Client: My target is an archaeal nucleotidyl transferase of the AbiEii/AbiGii toxin family: MEFVDKHTIRVEKELNSLDRLVIDFCNVLSNFTTYVIVSGYVAILFGRSRMSEDIDIIIDPINDTTIKRLNSELQKHGFYSINADKIKTICSLLNESYSVRFARKATIIPNIELKFAKNPFEELALRERLKVMLPYANIFVSPIELQIAFKRVVLGSDKDKEDALHLEIVFQDLIDRKLLKQLENELERDY

My starting design is a 64-residue minibinder: MSEEERVQARRRRLARKAIRLGKEFGYDEEALEIQEKLDKGELGDSDMYYIFLELLYLMRKAQQ

Predicted structure:
């Protein structure tokens, strides 16, 4: 793994079928909006083997015309919506701040849950996203300091603490230590 | 106390903190959503990530 700058890393990884699904989906998605992957998959990406049932993606809101174009291109690339079979329903779900779930045709799992950013908390994740350069693709995930603090302080199991330590070792020279300490201290106050 | 009990206690404590701060800063609908999940015992990893983002935002706002 190689650091390009504070917001960009290069990862040398043999891509598996889950990685290819995420890359294929996000390559299409990126032509239509800004996105960030916020859960589950991120731990798998950095070398911790875990099953993930959900790949959660938050996007900047787009209008109905752009949603229709996005859905058409996803269909051309072999994806379909599990929980909505009509474009009108897809637009309604997204505009009402519900998730639309996409999978490869003829499958249900793995799937991607796509939603609009609806509040400042979700907009923060978009604004501070980390670019991950993979072989032949780029994807965007939530910042590493947020993921370390989330695993260590919020989830807090022994396995989550091991994941956080791994991330901290891998990223040691790029971690904003002041930010990380502030995050963890604030989350642990109010005993 | 078992690991699972510690994990669940932490999740409940952080959810209550997010509810309290959310109400303080005018995010009553978000606080209600968290309260409903807390009452049902339905705080999974994805719910905790949402709570985490809310706490980060509200703690930064409280410092201004």
């Amino acid at each position: 793994m190689e650091f390009v700058d504070k917001h960009t890393i290069r990862v040398e990884k043999e891509l598996n079928s889950l990685d290819r699904l995420v890359i294929d989906f996000c390559n299409v998605l990126s032509n239509f909006t800004t996105y960030v992957i916020v859960s589950g998959y991120v731990a798998i990406l950095f070398g911790r083997s875990r099953m993930s049932e959900d790949i959660d993606i938050i996007i900047d809101p787009i209008n109905d015309t752009t949603i229709k174009r996005l859905n058409s291109e996803l269909q051309k690339h072999g994806f379909y919506s599990i929980n909505a079979d009509k474009i009108k329903t897809i637009c309604s779900l997204l505009n009402e701040s519900y998730s639309v779930r996409f999978a490869r045709k003829a499958t249900i799992i793995p799937n991607i849950e796509l939603k609009f950013a609806k509040n400042p908390f979700e907009e923060l994740a978009l604004r501070e996203r980390l670019k991950v350069m993979l072989p032949y693709a780029n994807i965007f995930v939530s910042p590493i300091e947020l993921q370390i603090a989330f695993k260590r302080v919020v989830l807090g199991s022994d396995k989550d603490k091991e994941d956080a330590l791994h991330l901290e070792i891998v990223f040691q020279d790029l971690i904003d230590r002041k930010l990380l300490k502030q995050l963890e201290n604030e989350l642990e106050r109010d005993y | 106390m078992s690991e699972e009990e510690r994990v669940q206690a932490r999740r409940r404590r952080l959810a209550r903190k997010a509810i309290r701060l959310g109400k303080e800063f005018g995010y009553d609908e978000e606080a209600l959503e968290i309260q409903e999940k807390l009452d049902k015992g339905e705080l999974g990893d994805s719910d905790m990530y949402y709570i985490f983002l809310e706490l980060l935002y509200l703690m930064r706002k409280a410092q201004q």

Where does it sit?

Consultant: Its third helix lies across a largely hydrophobic patch that includes target Phe121, Leu146, Phe150, Val154, Leu183 and Leu187. Its first helix meets the target from Val153 to Asp158. All structures and changes in binding here are predicted, not measured.

Client: For the first trial, is changing binder arginine 60 to lysine expected to increase affinity?

Consultant: No, a large decrease is expected. In the third helix, Arg60 only grazes target Leu179, whereas Lys60 rests against it, and binder Glu29 gains a salt bridge to target Lys118. These contacts don't explain the loss. The starting design remains the reference, meaning the best design so far, on which each edit is made.

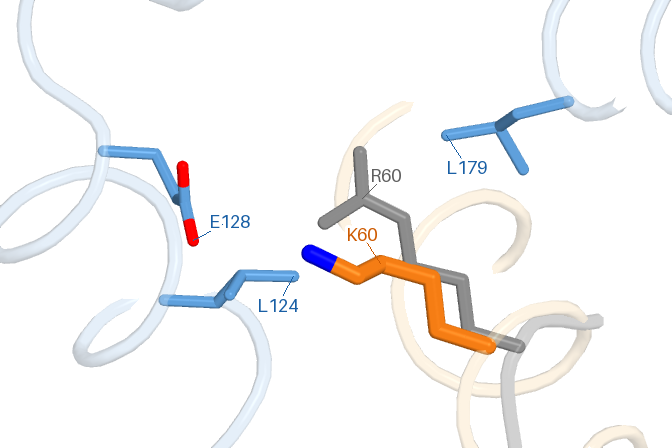
Arginine 60 to lysine near target Leu124, Glu128 and Leu179, with the old binder laid onto the new pose, the old side chain gray, the new one orange and target residues blue. Dashes in these pictures mark polar contacts in a single prediction; the text follows the consensus of the predictions, so the two can differ.

Client: Should phenylalanine 52 to arginine be considered a downgrade from the reference?

Consultant: Yes, a large predicted downgrade. Binder Phe52 reaches from the third helix to target Leu146, Ala149, Phe150, Val154 and Leu187. The arginine variant cannot be placed reliably, probably because burying a charge among those nonpolar side chains is costly.

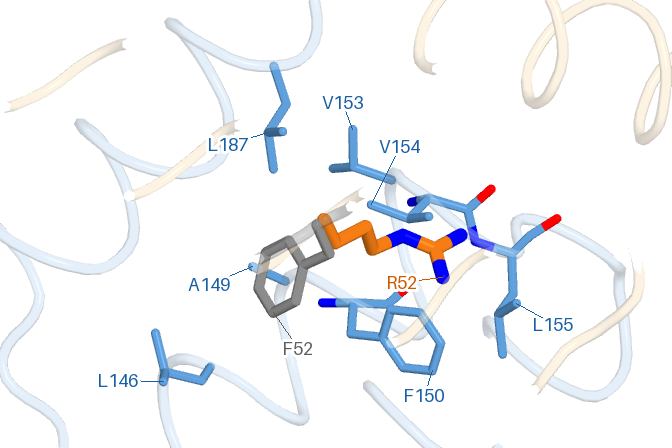
Phenylalanine 52 to arginine, overlaid on the earlier pose, among target Leu146, Phe150, Val154 and Leu187.

Client: Arginine 10 to glutamate with arginine 13 to phenylalanine: good idea or bad idea for binding?

Consultant: Bad idea; predicted binding drops sharply. In the binder's first helix, Arg10 lies against target Val153 and Val154 and hydrogen-bonds to the Val153 backbone, while binder Arg13 has no lasting contact. The variant has no dependable pose. Glutamate cannot donate that hydrogen bond, which may matter, but either edit could be responsible.

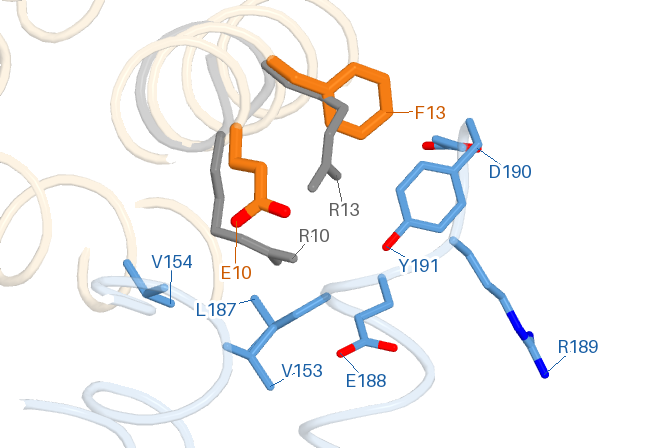
Arginine 10 to glutamate and arginine 13 to phenylalanine, overlaid on the earlier pose, with target Val153, Val154 and Leu187 through Tyr191.

Client: With tyrosine 27 to valine and tyrosine 49 to valine, does the design keep, gain or lose binding?

Consultant: It is expected to keep it, so the reference stands. Binder position 27, in a loop, makes no stable contact either way. In the third helix, Val49 retains the tyrosine's packing against target Val38 and Phe150 and adds target Asp56, suggesting that a smaller hydrophobic group can serve there.

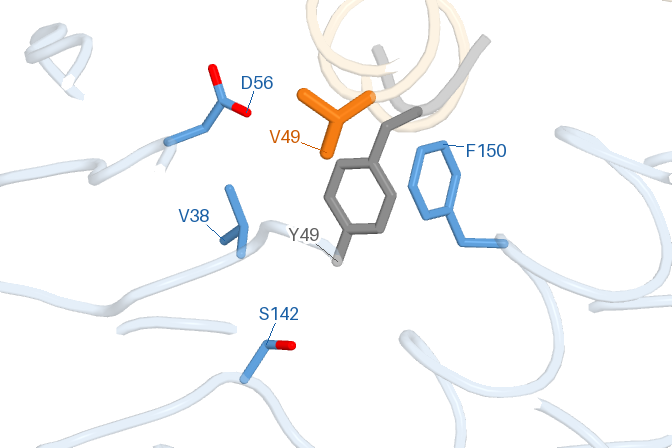
Tyrosine 49 to valine, with target Val38, Asp56, Ser142 and Phe150.

Client: So if I change glutamate 33 to glutamine, does binding go down?

Consultant: No, it is predicted to go up, and this becomes the reference. In the second helix, Glu33 brushes target Lys118, while Gln33 brushes target Glu96 and Ser97. Binder Gln63 also gains a hydrogen bond to target Glu186. Removing a negative charge near Glu96 may help, though such faint contacts explain little.

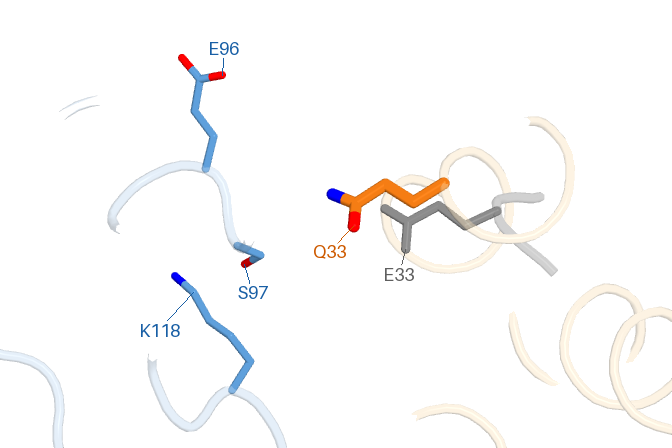
Glutamate 33 to glutamine, with target Glu96, Ser97 and Lys118.

Client: Is methionine 48 to histidine expected to increase affinity?

Consultant: No, a decrease is expected. Met48, in the binder's third helix, touches target Phe150 and Val154; histidine keeps only Phe150. A rigid, polar ring probably fits this greasy surface less well than a flexible, nonpolar chain. Methionine stays.

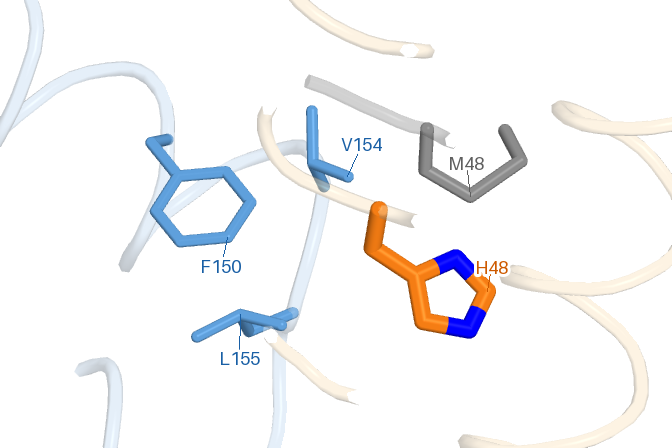
Methionine 48 to histidine, with target Phe150, Val154 and Leu155.

Client: Would arginine 60 to tyrosine count as a downgrade?

Consultant: Yes, a predicted downgrade. Both side chains lie against target Phe121 at this stage, so the contacts offer no clear cause. Binder Arg60 stays, having fared better than both another cation and an aromatic ring.

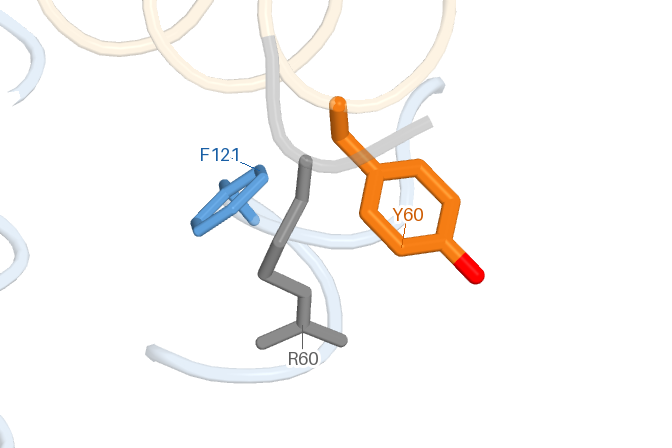
Arginine 60 to tyrosine, beside target Phe121.

Client: Arginine 10 to asparagine plus phenylalanine 52 to methionine: good idea or bad?

Consultant: Good idea; predicted affinity rises, and both edits enter the reference. Binder Arg10 leans on target Val154, whereas Asn10 hydrogen-bonds to the backbones of Val153 and Val154, a job that suits a short amide. Binder Met52 stays hydrophobic, keeping target Leu146, Phe150, Val154 and Leu187 but losing Ala149.

The pose also shifts. Binder Arg13 gains a salt bridge to target Asp190 and a hydrogen bond to the target's Leu187 backbone, and binder Lys17 bonds to the target's Glu186 backbone. Some packing goes, including binder Met48 against target Phe150. Neither edit can be credited alone.

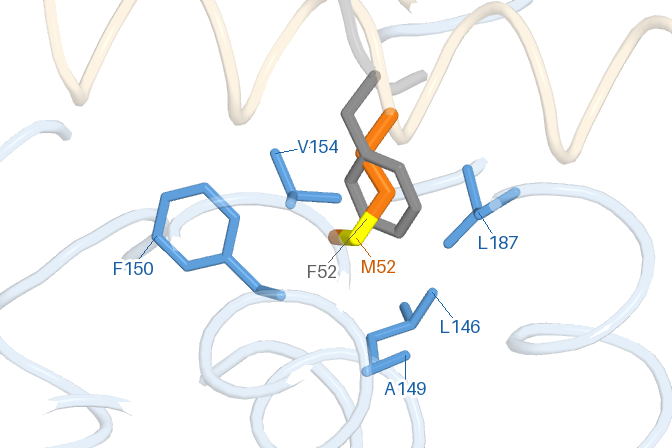
Phenylalanine 52 to methionine, with target Leu146, Ala149, Phe150, Val154 and Leu187.

Client: Is the glutamate 54 to arginine variant expected to keep, gain or lose binding?

Consultant: It is predicted to keep it. Either side chain reaches from the third helix to target Phe121. Arginine also brings its positive charge close to target Lys115, with no apparent net cost. The reference retains Glu54.

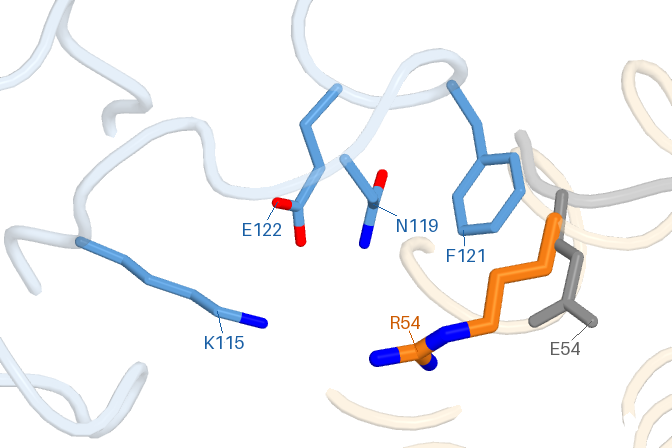
Glutamate 54 to arginine, with target Lys115, Asn119, Phe121 and Glu122.

Client: And if I change glutamate 54 to leucine, does binding go down?

Consultant: No, computed binding holds steady. Binder Leu54 gives up the contact with target Phe121 and finds no consistent replacement, so that contact probably contributes little. The reference is unchanged.

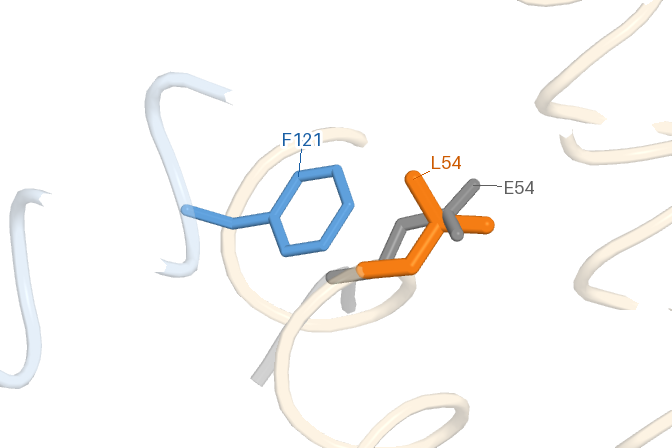
Glutamate 54 to leucine, with target Phe121.

Client: Is glutamine 33 to lysine expected to raise affinity?

Consultant: No, essentially no change is expected. Binder Gln33 now just skims target Lys118, while lysine hydrogen-bonds to the backbone of target Ser97 and rests on target Tyr98. Other contacts come and go, with binder Tyr27 leaving target Pro120, so gains and losses may cancel. Gln33 stays.

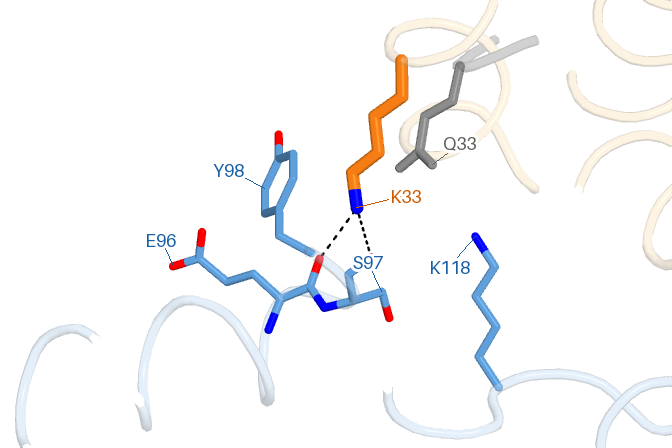
Glutamine 33 to lysine, with target Glu96, Ser97, Tyr98 and Lys118.

Client: Is the trial of methionine 59 to glutamate a downgrade from the reference?

Consultant: No, a predicted upgrade, and it becomes the reference. Late in the third helix, Met59 lies against target Glu186. Glutamate preserves that contact and adds a salt bridge to target Arg189, while binder Arg60 pairs with Glu186. Matching the charges on this rim of the patch plausibly accounts for the gain.

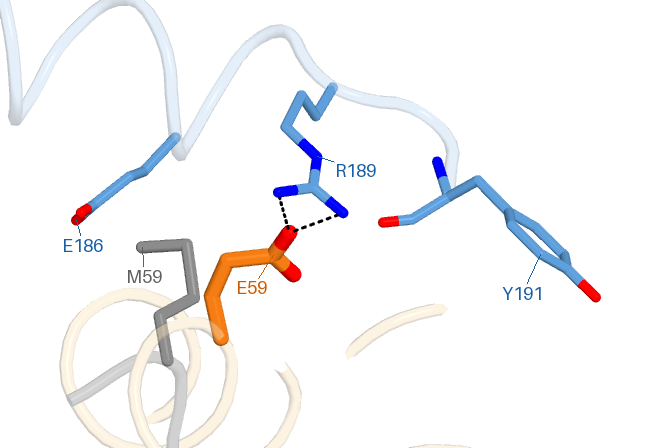
Methionine 59 to glutamate, with the old binder laid onto the new pose, near target Glu186, Arg189 and Tyr191.

Client: Methionine 48 to glutamine: good or bad for binding?

Consultant: Bad; modelled binding falls steeply. Binder Met48 sits against target Val154, and with glutamine no trustworthy pose emerges. Glutamine is similar in size and also flexible, so this result, together with histidine's, points to polarity as the likely problem.

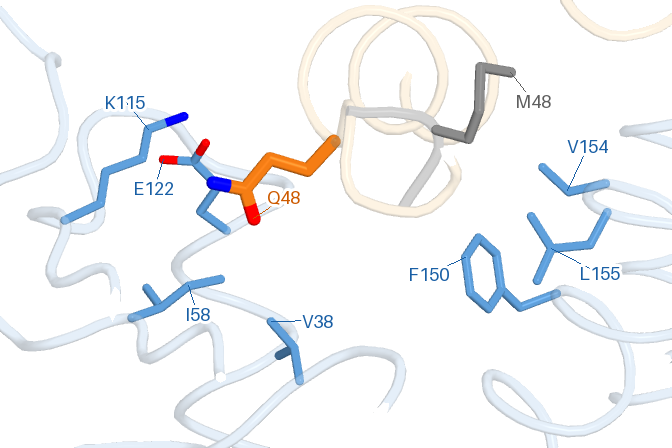
Methionine 48 to glutamine, overlaid on the earlier pose, with target residues including Phe150, Val154 and Leu155.

Client: Does the leucine 53 to valine variant keep, gain or lose binding?

Consultant: It is expected to lose a great deal. Both residues touch target Phe121 from the third helix, although binder Tyr27 loses target Pro120. That hardly explains so large a drop. Valine's shorter reach and weaker preference for helices are possible causes. Leu53 stays.

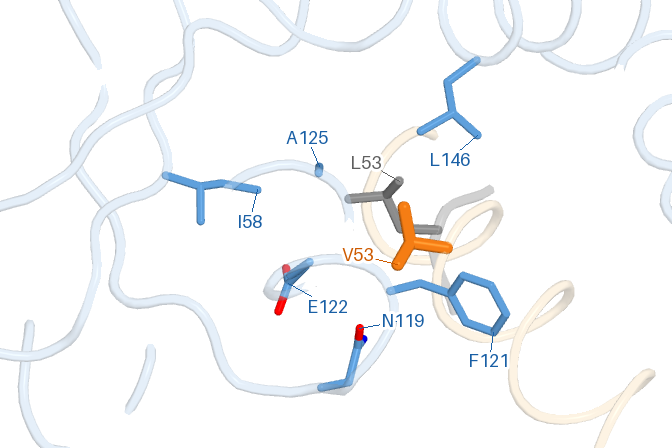
Leucine 53 to valine, with target residues including Phe121, Glu122, Ala125 and Leu146.

Client: If I change leucine 56 to serine, does binding go down?

Consultant: Yes, it is predicted to drop heavily. Leu56, in the binder's third helix, nestles against target Leu183 and Leu187, and the serine variant's placement is uncertain. A small, polar side chain presumably leaves those leucines poorly covered.

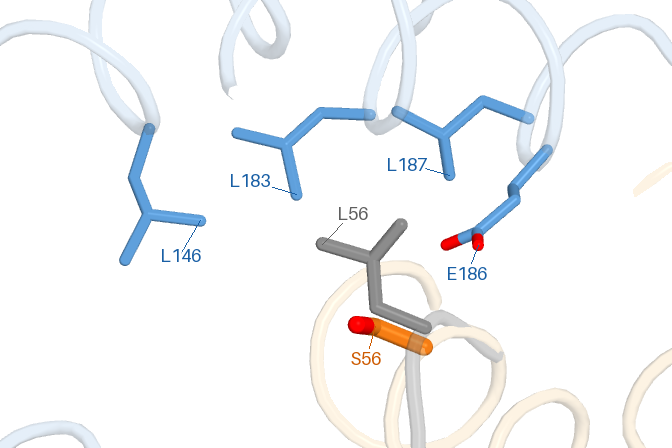
Leucine 56 to serine, overlaid on the earlier pose, with target Leu146, Leu183, Glu186 and Leu187.

Client: Is leucine 56 to methionine expected to increase affinity?

Consultant: No, about the same affinity is expected. Binder Met56 keeps target Leu183 and trades target Leu187 for Leu146. Taken with serine, this suggests that the position needs hydrophobic bulk more than one exact shape. The reference keeps leucine.

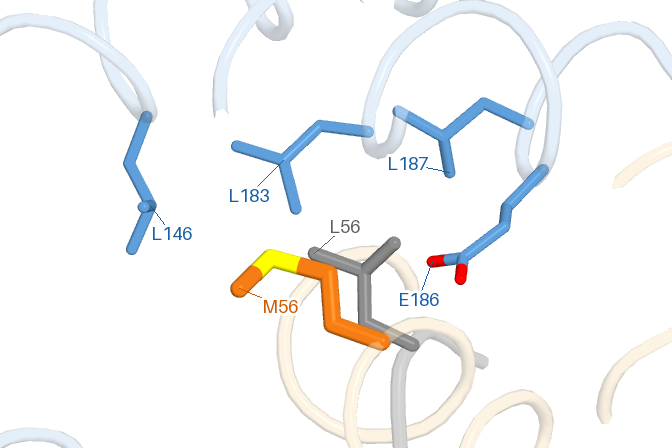
Leucine 56 to methionine, with target Leu146, Leu183, Glu186 and Leu187.

Client: Which design comes out best overall?

Consultant: The one with this sequence: MSEEERVQANRRRLARKAIRLGKEFGYDEEALQIQEKLDKGELGDSDMYYIMLELLYLERKAQQ

It carries arginine 10 to asparagine, glutamate 33 to glutamine, phenylalanine 52 to methionine and methionine 59 to glutamate. It is predicted to bind far better than the starting design, and its interface is modelled with confidence.

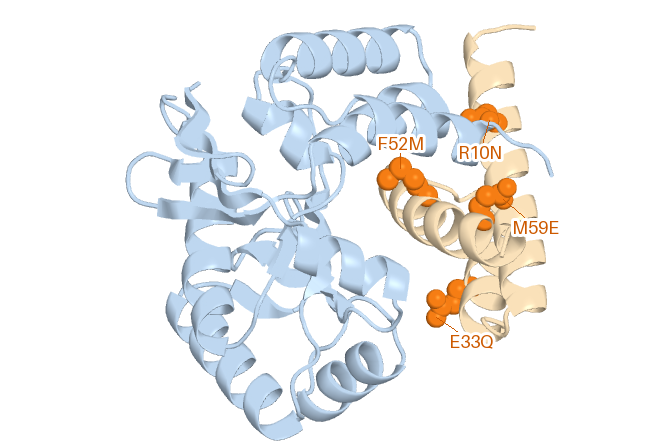
The whole final complex, with the target pale blue, the binder pale orange and side chains that differ from the start as orange spheres.

Client: What does this target want from a binder?

Consultant: The predictions favor a hydrophobic face on the binder's third helix: Met48 against target Val154, methionine or phenylalanine at 52 among target Leu146, Phe150, Val154 and Leu187, Leu53 against target Phe121, and leucine or methionine at 56 against target Leu183.

Around that face, they favor polar partners. Binder Glu59 and Arg60 pair with target Arg189 and Glu186. Binder Asn10, assessed only together with Met52, bonds to the target backbone at Val153 and Val154, and binder Arg13 pairs with target Asp190. Binder position 33 does well with glutamine or lysine, and position 54 tolerates varied chemistry.

They argue against polar side chains at binder positions 48 and 56, arginine at 52, valine at 53, and lysine or tyrosine at 60. Extra contacts alone do not ensure better predicted binding, so the favored approach is to keep the hydrophobic center filled and match the charges at its edge.